# Substitutions in a nanobody against a bacterial head-tail adaptor protein

The target is a head-tail adaptor protein from Bacillota, and the binder is a nanobody of 119 residues, numbered sequentially along the chain.

Target sequence: MAKKIYDKPIIVQKIDEDTEKWKSIYTLHANVNKTRQGEEYLSAGAIQSKNKLTFEVRYFKKIEDIELNTQLYRILFNGNIYDIHDYDDYRYEHKNVRLLGVSQ

Starting nanobody sequence: QVQLQESGGGLVQAGGSLRLSCAASGTTPDQTYDGWYRQAPGKQREWVAGITDEGIAVYADFVKGRFTISRDNAKNTVFLQMNSLKPEDTAVYYCNRRDLDDPGADDPWGKGTQVTVSS

The nanobody sat mainly across target strands, with loop residues Asn78, Gly79 and Gln104 at the edges. In CDR1, Gln31 lay against target Lys21 and its side chain hydrogen-bonded to the backbone of Trp22, while Tyr33 covered Leu76 and Gly79. In CDR2, Glu54 hydrogen-bonded to Ser24, and Ile56 and Val58 met Ile11, Val58 also reaching Pro9. In CDR3, Arg98, Leu100 and Pro103 met the stretch from Arg74 to Ile81. Framework Trp47 rested on Asn78.

Both the structures and the effects described here were computed, by predicting each complex and scoring its interface; none was measured. Each candidate was compared with the working design, which was replaced only when a candidate was predicted to bind better.

1. The first candidate carried Val58Tyr + Arg98Ser. Val58, in CDR2, touched target Pro9 and Ile11; the side chain of Arg98, in CDR3, hydrogen-bonded to Asn80 and the backbone of Gly79. The pair was predicted to weaken binding greatly, and the starting sequence remained the working design. Neither new residue could be placed reliably. Serine is probably too short to replace arginine's reach.

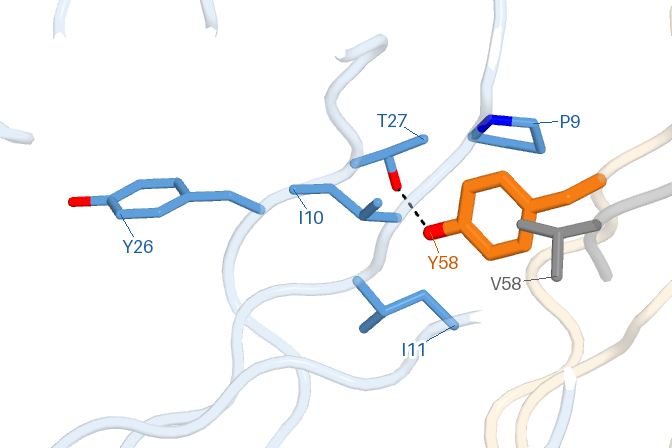
Val58Tyr near target Pro9 and Ile11, with the old side chain in gray, the new one in orange and target residues in blue. Dashes in these pictures mark polar contacts in a single prediction; only those that persist from model to model count as bonds in the text.

2. The next candidate combined Gln31Trp + Tyr59Ile. Gln31 contacted Lys21 and hydrogen-bonded to the Trp22 backbone; Tyr59, in CDR2, only grazed Pro9. Affinity was expected to fall sharply, so the working design stood. The model gave no trustworthy position for either new side chain. Tryptophan is bulky and lacks glutamine's amide, which may have cost the bond to Trp22.

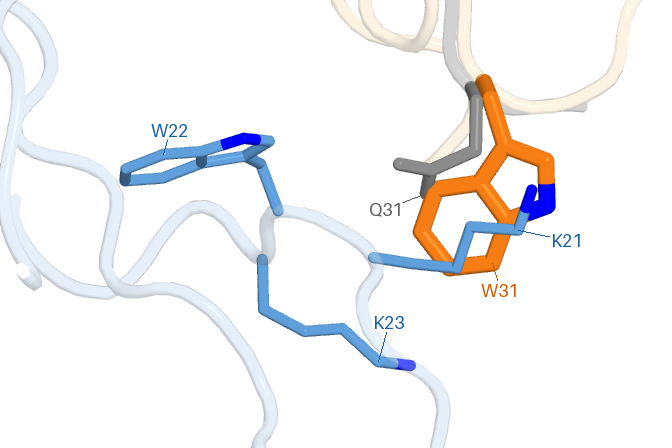
Gln31Trp beside target Lys21 and Trp22.

3. Gln31Glu + Glu54Asp came next. Gln31 had the contacts just described, and the side chain of Glu54 hydrogen-bonded to both the side chain and the backbone of Ser24. This candidate, too, was predicted to weaken binding by a large margin and was set aside. Glu31 stayed against Lys21 but lost the bond to Trp22, while Asp54 kept both bonds to Ser24 and Ile56 gained contact with that serine. The lost bond at position 31 is a plausible cause, though these contacts hardly account for so large a drop.

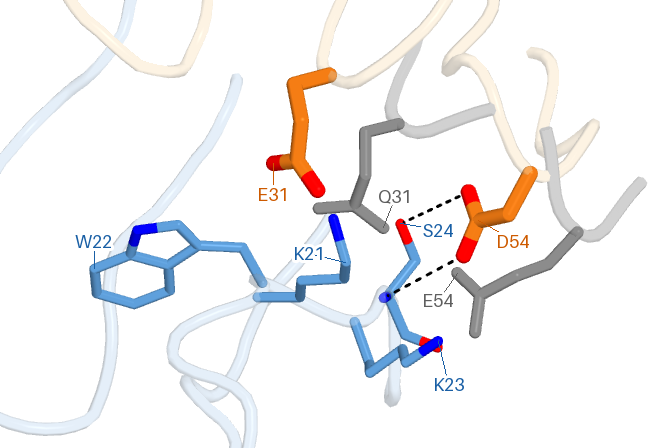
Gln31Glu and Glu54Asp near target Lys21, Trp22 and Ser24.

4. Gln31Asp + Tyr33Val changed two CDR1 positions: Gln31, at Lys21 and Trp22, and Tyr33, which lay over Leu76 and Gly79. The expected loss of affinity was again large, and the working design was unchanged. Both residues were left without a dependable placement. Aspartate is shorter than glutamine, so it may not have spanned the distance to Trp22.

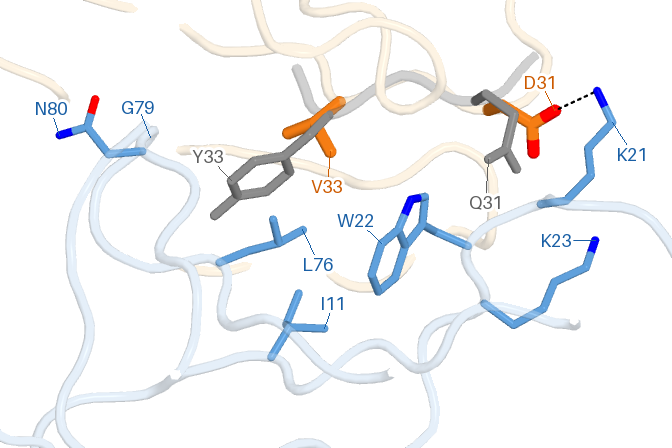
Gln31Asp and Tyr33Val near target Lys21, Trp22, Leu76 and Gly79.

5. Gln31Met + Leu100Trp + Asp101Asn joined a CDR1 substitution to two in CDR3. Besides Gln31, it replaced Leu100, which contacted Leu76 and Ile81 and made a backbone hydrogen bond to Arg74, and Asp101, which lightly touched Glu20 and Trp22. Binding was predicted to weaken greatly, and the candidate was not carried forward. None of the three could be positioned with any certainty. Methionine cannot form glutamine's side-chain hydrogen bond, one possible contributor among three.

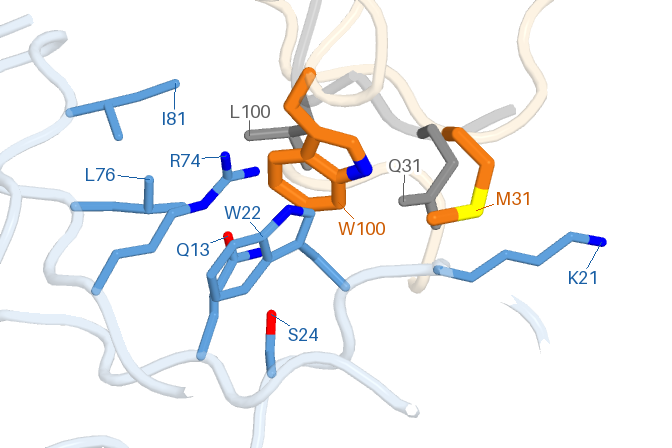
Gln31Met and Leu100Trp near target Lys21, Trp22, Leu76 and Ile81.

6. In Arg98Pro + Gly104Leu, both changes fell in CDR3. Arg98 hydrogen-bonded to Asn80 and the Gly79 backbone, whereas Gly104 made only slight contact with the target's own Gln104. The candidate was expected to reduce affinity, though less drastically than those before it, and the working design stayed. Leu104 settled against Gln104, but Pro98 merely brushed Gly79. Proline's side chain cannot hydrogen-bond, which probably explains part of the loss.

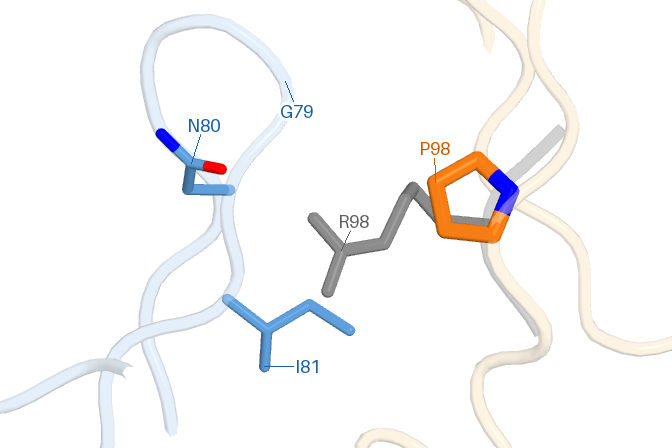
Arg98Pro beside target Gly79 and Asn80.

7. Glu54His + Pro103Asn + Gly104Tyr spanned CDR2 and CDR3. Glu54 held Ser24 through hydrogen bonds, Pro103 rested on Ile81 and Gln104, and Gly104 lightly met Gln104. A large weakening of binding was predicted, so nothing was kept. The three new residues had no well-defined positions. Histidine lacks the carboxylate that served Ser24, which may have contributed.

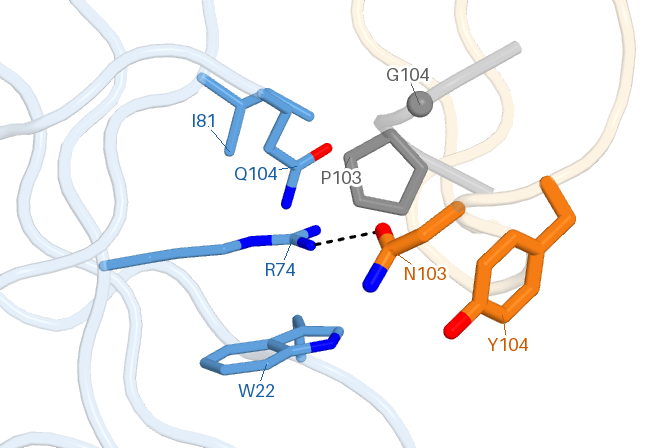
Pro103Asn and Gly104Tyr near target Ile81 and Gln104.

8. Tyr33Ser + Ile56Ser + Pro103Ile altered all three CDRs. Tyr33 covered Leu76 and Gly79, Ile56 sat on Ile11, and Pro103 touched Ile81 and Gln104. Affinity was expected to drop greatly, leaving the working design in place. No new side chain was placed with assurance. The two serines are small and polar, a likely poor match for Leu76 and Ile11.

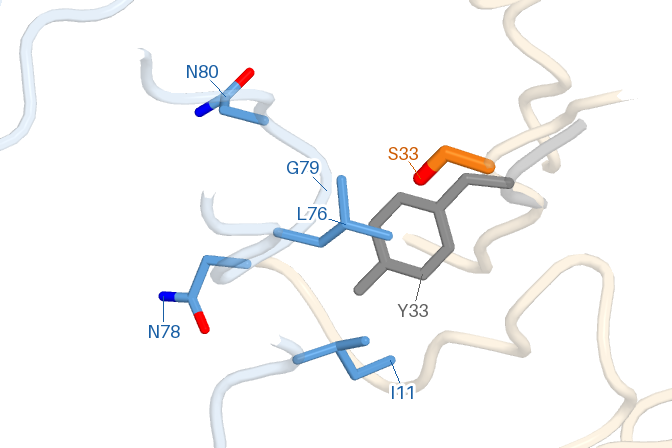
Tyr33Ser near target Leu76 and Gly79, with the variant laid onto the earlier design's pose.

9. Leu100Trp + Pro103Val returned to CDR3. Leu100 contacted Leu76 and Ile81 and bonded through its backbone to Arg74; Pro103 lay on Ile81 and Gln104. The pair was predicted to weaken binding, and it was not adopted. Trp100 spread over Gln13, Arg74, Leu76 and Ile81 but lost the backbone bond, while Val103 kept only a faint touch on Gln104. The larger ring's added contact may not have repaid those losses.

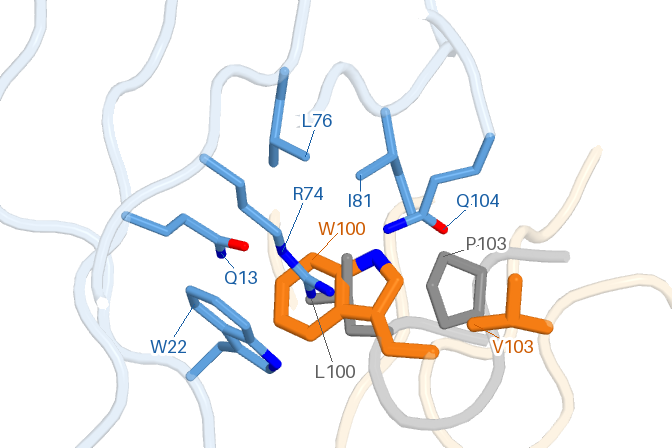
Leu100Trp and Pro103Val near target Arg74, Leu76, Ile81 and Gln104.

10. Tyr33Leu + Thr52Val paired CDR1 with CDR2. Tyr33 lay against Leu76 and Gly79; Thr52 made slight contact with Ile11, Ser24 and Leu76. This candidate was predicted to strengthen binding and became the working design. Leu33 and Val52 touched the same target residues as their predecessors, so the contacts do not show where the gain arose. Both new side chains are purely nonpolar, which may suit Leu76.

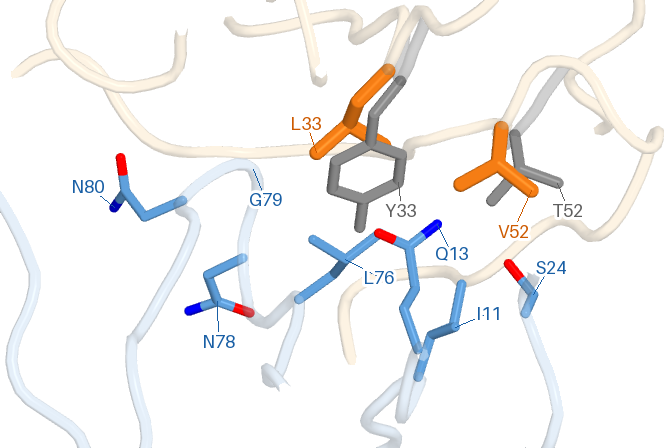
Tyr33Leu and Thr52Val near target Ile11, Ser24, Leu76 and Gly79.

11. Leu33Glu + Glu54Asp + Asp101Lys started from that new design. Leu33 covered Leu76 and Gly79, Glu54 both contacted and hydrogen-bonded to Ser24, and Asp101 had no lasting target contact. Binding was predicted to weaken greatly, and the working design was retained. All three residues lost any reliable placement. A charged glutamate is probably a poor partner for Leu76.

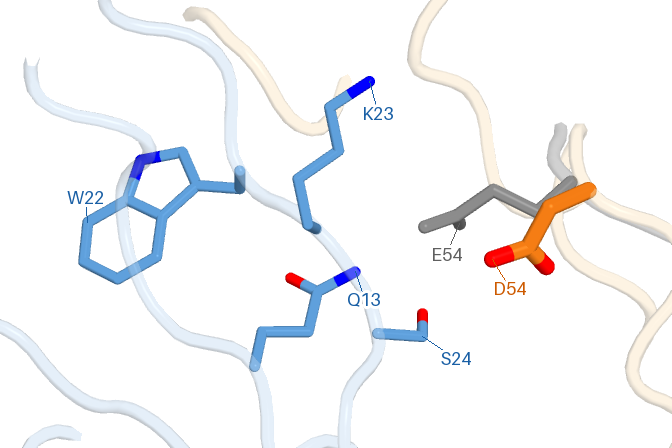
Glu54Asp near target Trp22, Lys23 and Ser24.

12. Glu54His + Ile56Val were neighboring CDR2 changes. Glu54 was bonded to Ser24, and Ile56 rested on Ile11. A large loss of affinity was expected, and the candidate was dropped. His54 made no stable contact, Val56 only skimmed Ile11 and Thr27, and a salt bridge between the nanobody's Asp61 and target Lys8 disappeared. Losing the acid that held Ser24 is a reasonable partial explanation.

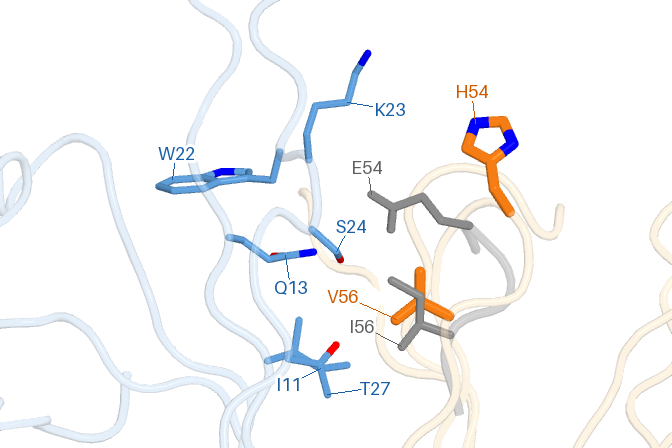
Glu54His and Ile56Val near target Ile11, Ser24 and Thr27.

13. Asp101Leu + Asp106Pro replaced two CDR3 acids, neither in steady contact with the target. The candidate was expected to enhance affinity and became the working design. Leu101 now lightly touched Glu20, Lys21 and Trp22; Pro106 still touched nothing. Nonpolar leucine may suit the neighborhood of Trp22, but the two effects were not separated.

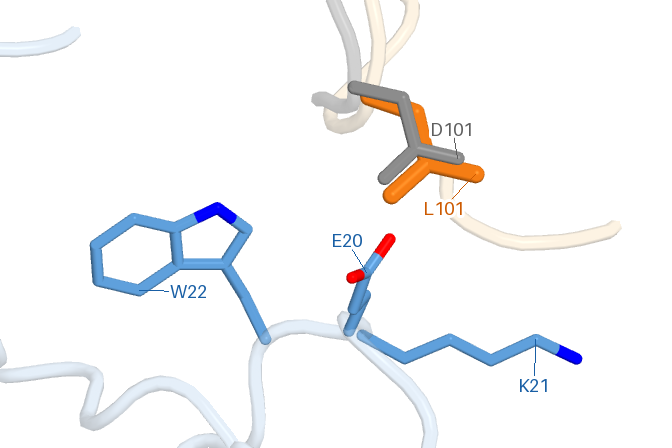
Asp101Leu near target Glu20, Lys21 and Trp22.

14. Thr28Ile + Asp30Glu + Asp102Asn combined two CDR1 changes with one in CDR3. Asp30 lightly touched Lys21, while Thr28 and Asp102 lacked steady contacts. Binding was predicted to strengthen, and all three were carried forward. Glu30 settled against Lys21 and formed a salt bridge with it, as Gln31 gave up its own contact there; Ile28 and Asn102 remained clear of the target. The longer acid probably reaches the lysine better, though the other two changes may also matter.

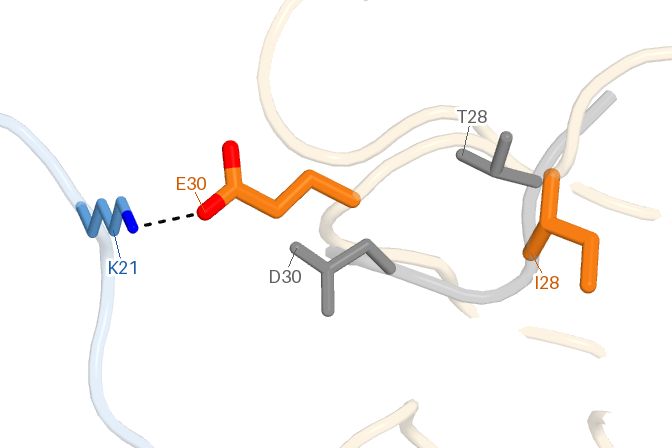
Thr28Ile and Asp30Glu near target Lys21.

15. Val52Ile + Val58Ala + Leu100Phe followed. Val52 slightly touched Ile11, Ser24 and Leu76; Val58 lay on Pro9 and Ile11; Leu100 met Leu76 and Ile81, with its backbone bonded to Arg74. The candidate was predicted to weaken binding greatly and was rejected. Ile52 reached Leu76, and Phe100 kept the backbone bond while adding Gln13 and Arg74 to its contacts, but Ala58 touched nothing steadily. Elsewhere, Leu33 lost Leu76, Trp47 exchanged Pro9 for Gly79, and Glu54 left Lys23, while Gln31 regained Lys21 and Ile56 regained Ile11. Alanine is probably too small to fill valine's place.

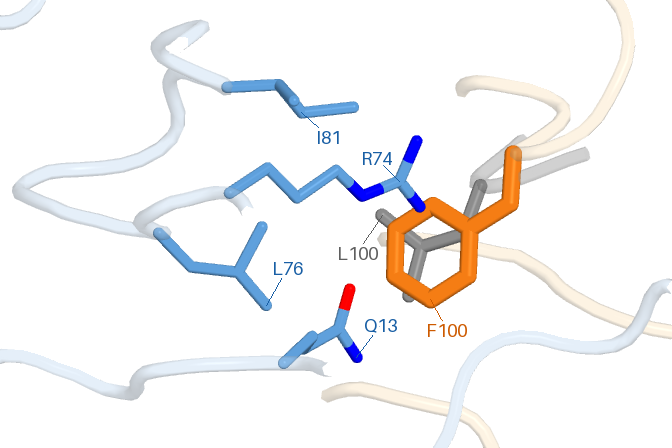
Leu100Phe near target Gln13, Arg74, Leu76 and Ile81.

16. Ile56Val + Leu100Tyr changed Ile56, which now only lightly touched Ile11, Ser24 and Thr27, and Leu100, at Leu76, Ile81 and Arg74. Affinity was expected to fall sharply, so the working design remained. Val56 preserved the light contacts. Tyr100 kept the backbone bond and touched Gln13, Trp22, Arg74 and Ile81, but no longer Leu76; Gln31 gained Lys21. A bulky ring may fit less well than leucine here, though the contacts do not explain so large a loss.

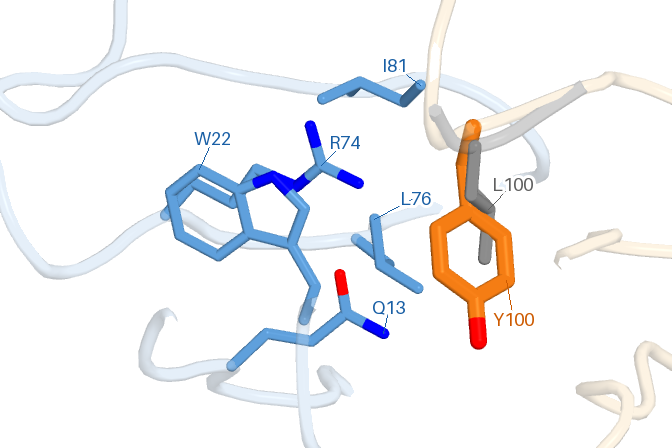
Leu100Tyr near target Trp22, Arg74, Leu76 and Ile81.

17. Thr32Val + Leu33Asn + Asp53Thr placed two changes in CDR1 and one in CDR2. Leu33 covered Leu76 and Gly79; Thr32 and Asp53 had no steady contacts. Predicted binding was essentially unchanged, and the substitutions were not adopted. Asn33 touched Leu76 and Gly79 only weakly, Val52 gained Ile11, and Glu54 lost Lys23. Polar asparagine probably suits Leu76 less well than leucine, but something in the combination appears to have offset that.

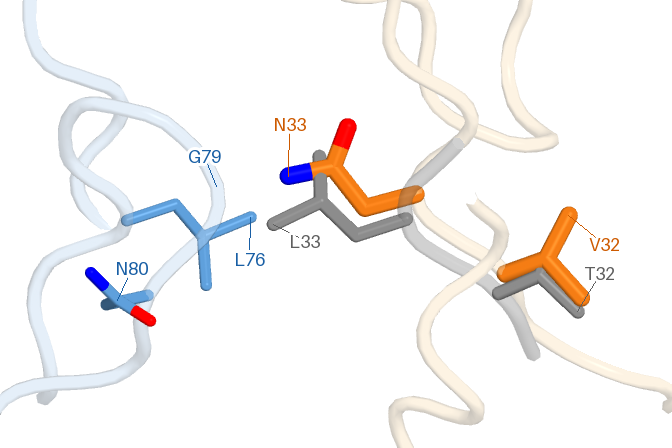
Thr32Val and Leu33Asn near target Leu76 and Gly79.

The best design overall was therefore the candidate from paragraph 14, which was predicted to bind far better than the starting nanobody. It carried Thr28Ile, Asp30Glu, Tyr33Leu, Thr52Val, Asp101Leu, Asp102Asn and Asp106Pro.

Final nanobody sequence: QVQLQESGGGLVQAGGSLRLSCAASGTIPEQTLDGWYRQAPGKQREWVAGIVDEGIAVYADFVKGRFTISRDNAKNTVFLQMNSLKPEDTAVYYCNRRDLLNPGAPDPWGKGTQVTVSS

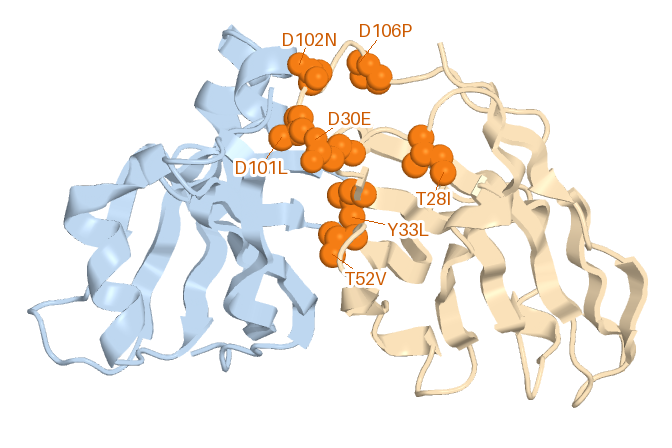
The whole final complex, with the target in pale blue, the nanobody in pale orange and the side chains that differ from the start as orange spheres.

What does this target want from a binder? Around Lys21 to Ser24, the predictions favor an acid at position 30 to pair with Lys21, glutamine at 31 to bond to the Trp22 backbone, and glutamate at 54 to hold Ser24. Every replacement tried at 31 or 54 came with a large predicted loss, even when Asp54 kept its hydrogen bonds, but always alongside other changes.

Over the nonpolar patch, the predictions favor leucine at 33 against Leu76, valine at 58 against Pro9 and Ile11, and leucine at 100 against Leu76 and Ile81. Aromatic rings at 100 never helped, even when they touched more of the target. Position 33 is less settled, since asparagine there, with two other changes, cost nothing overall. Isoleucine at 56 is also best left alone, though its own contribution is unclear.

At the far edge, arginine at 98 is favored for its hydrogen bond to Asn80, and proline at 103 for its contact with Ile81. Trp47, which lies on Pro9 and Asn78, was never varied. The main things to avoid are short or nonbonding side chains at 98, loss of the acid at 54, and extra bulk at 100. Because substitutions were always made in combination, these remain preferences of the predictions, not proven rules for single residues.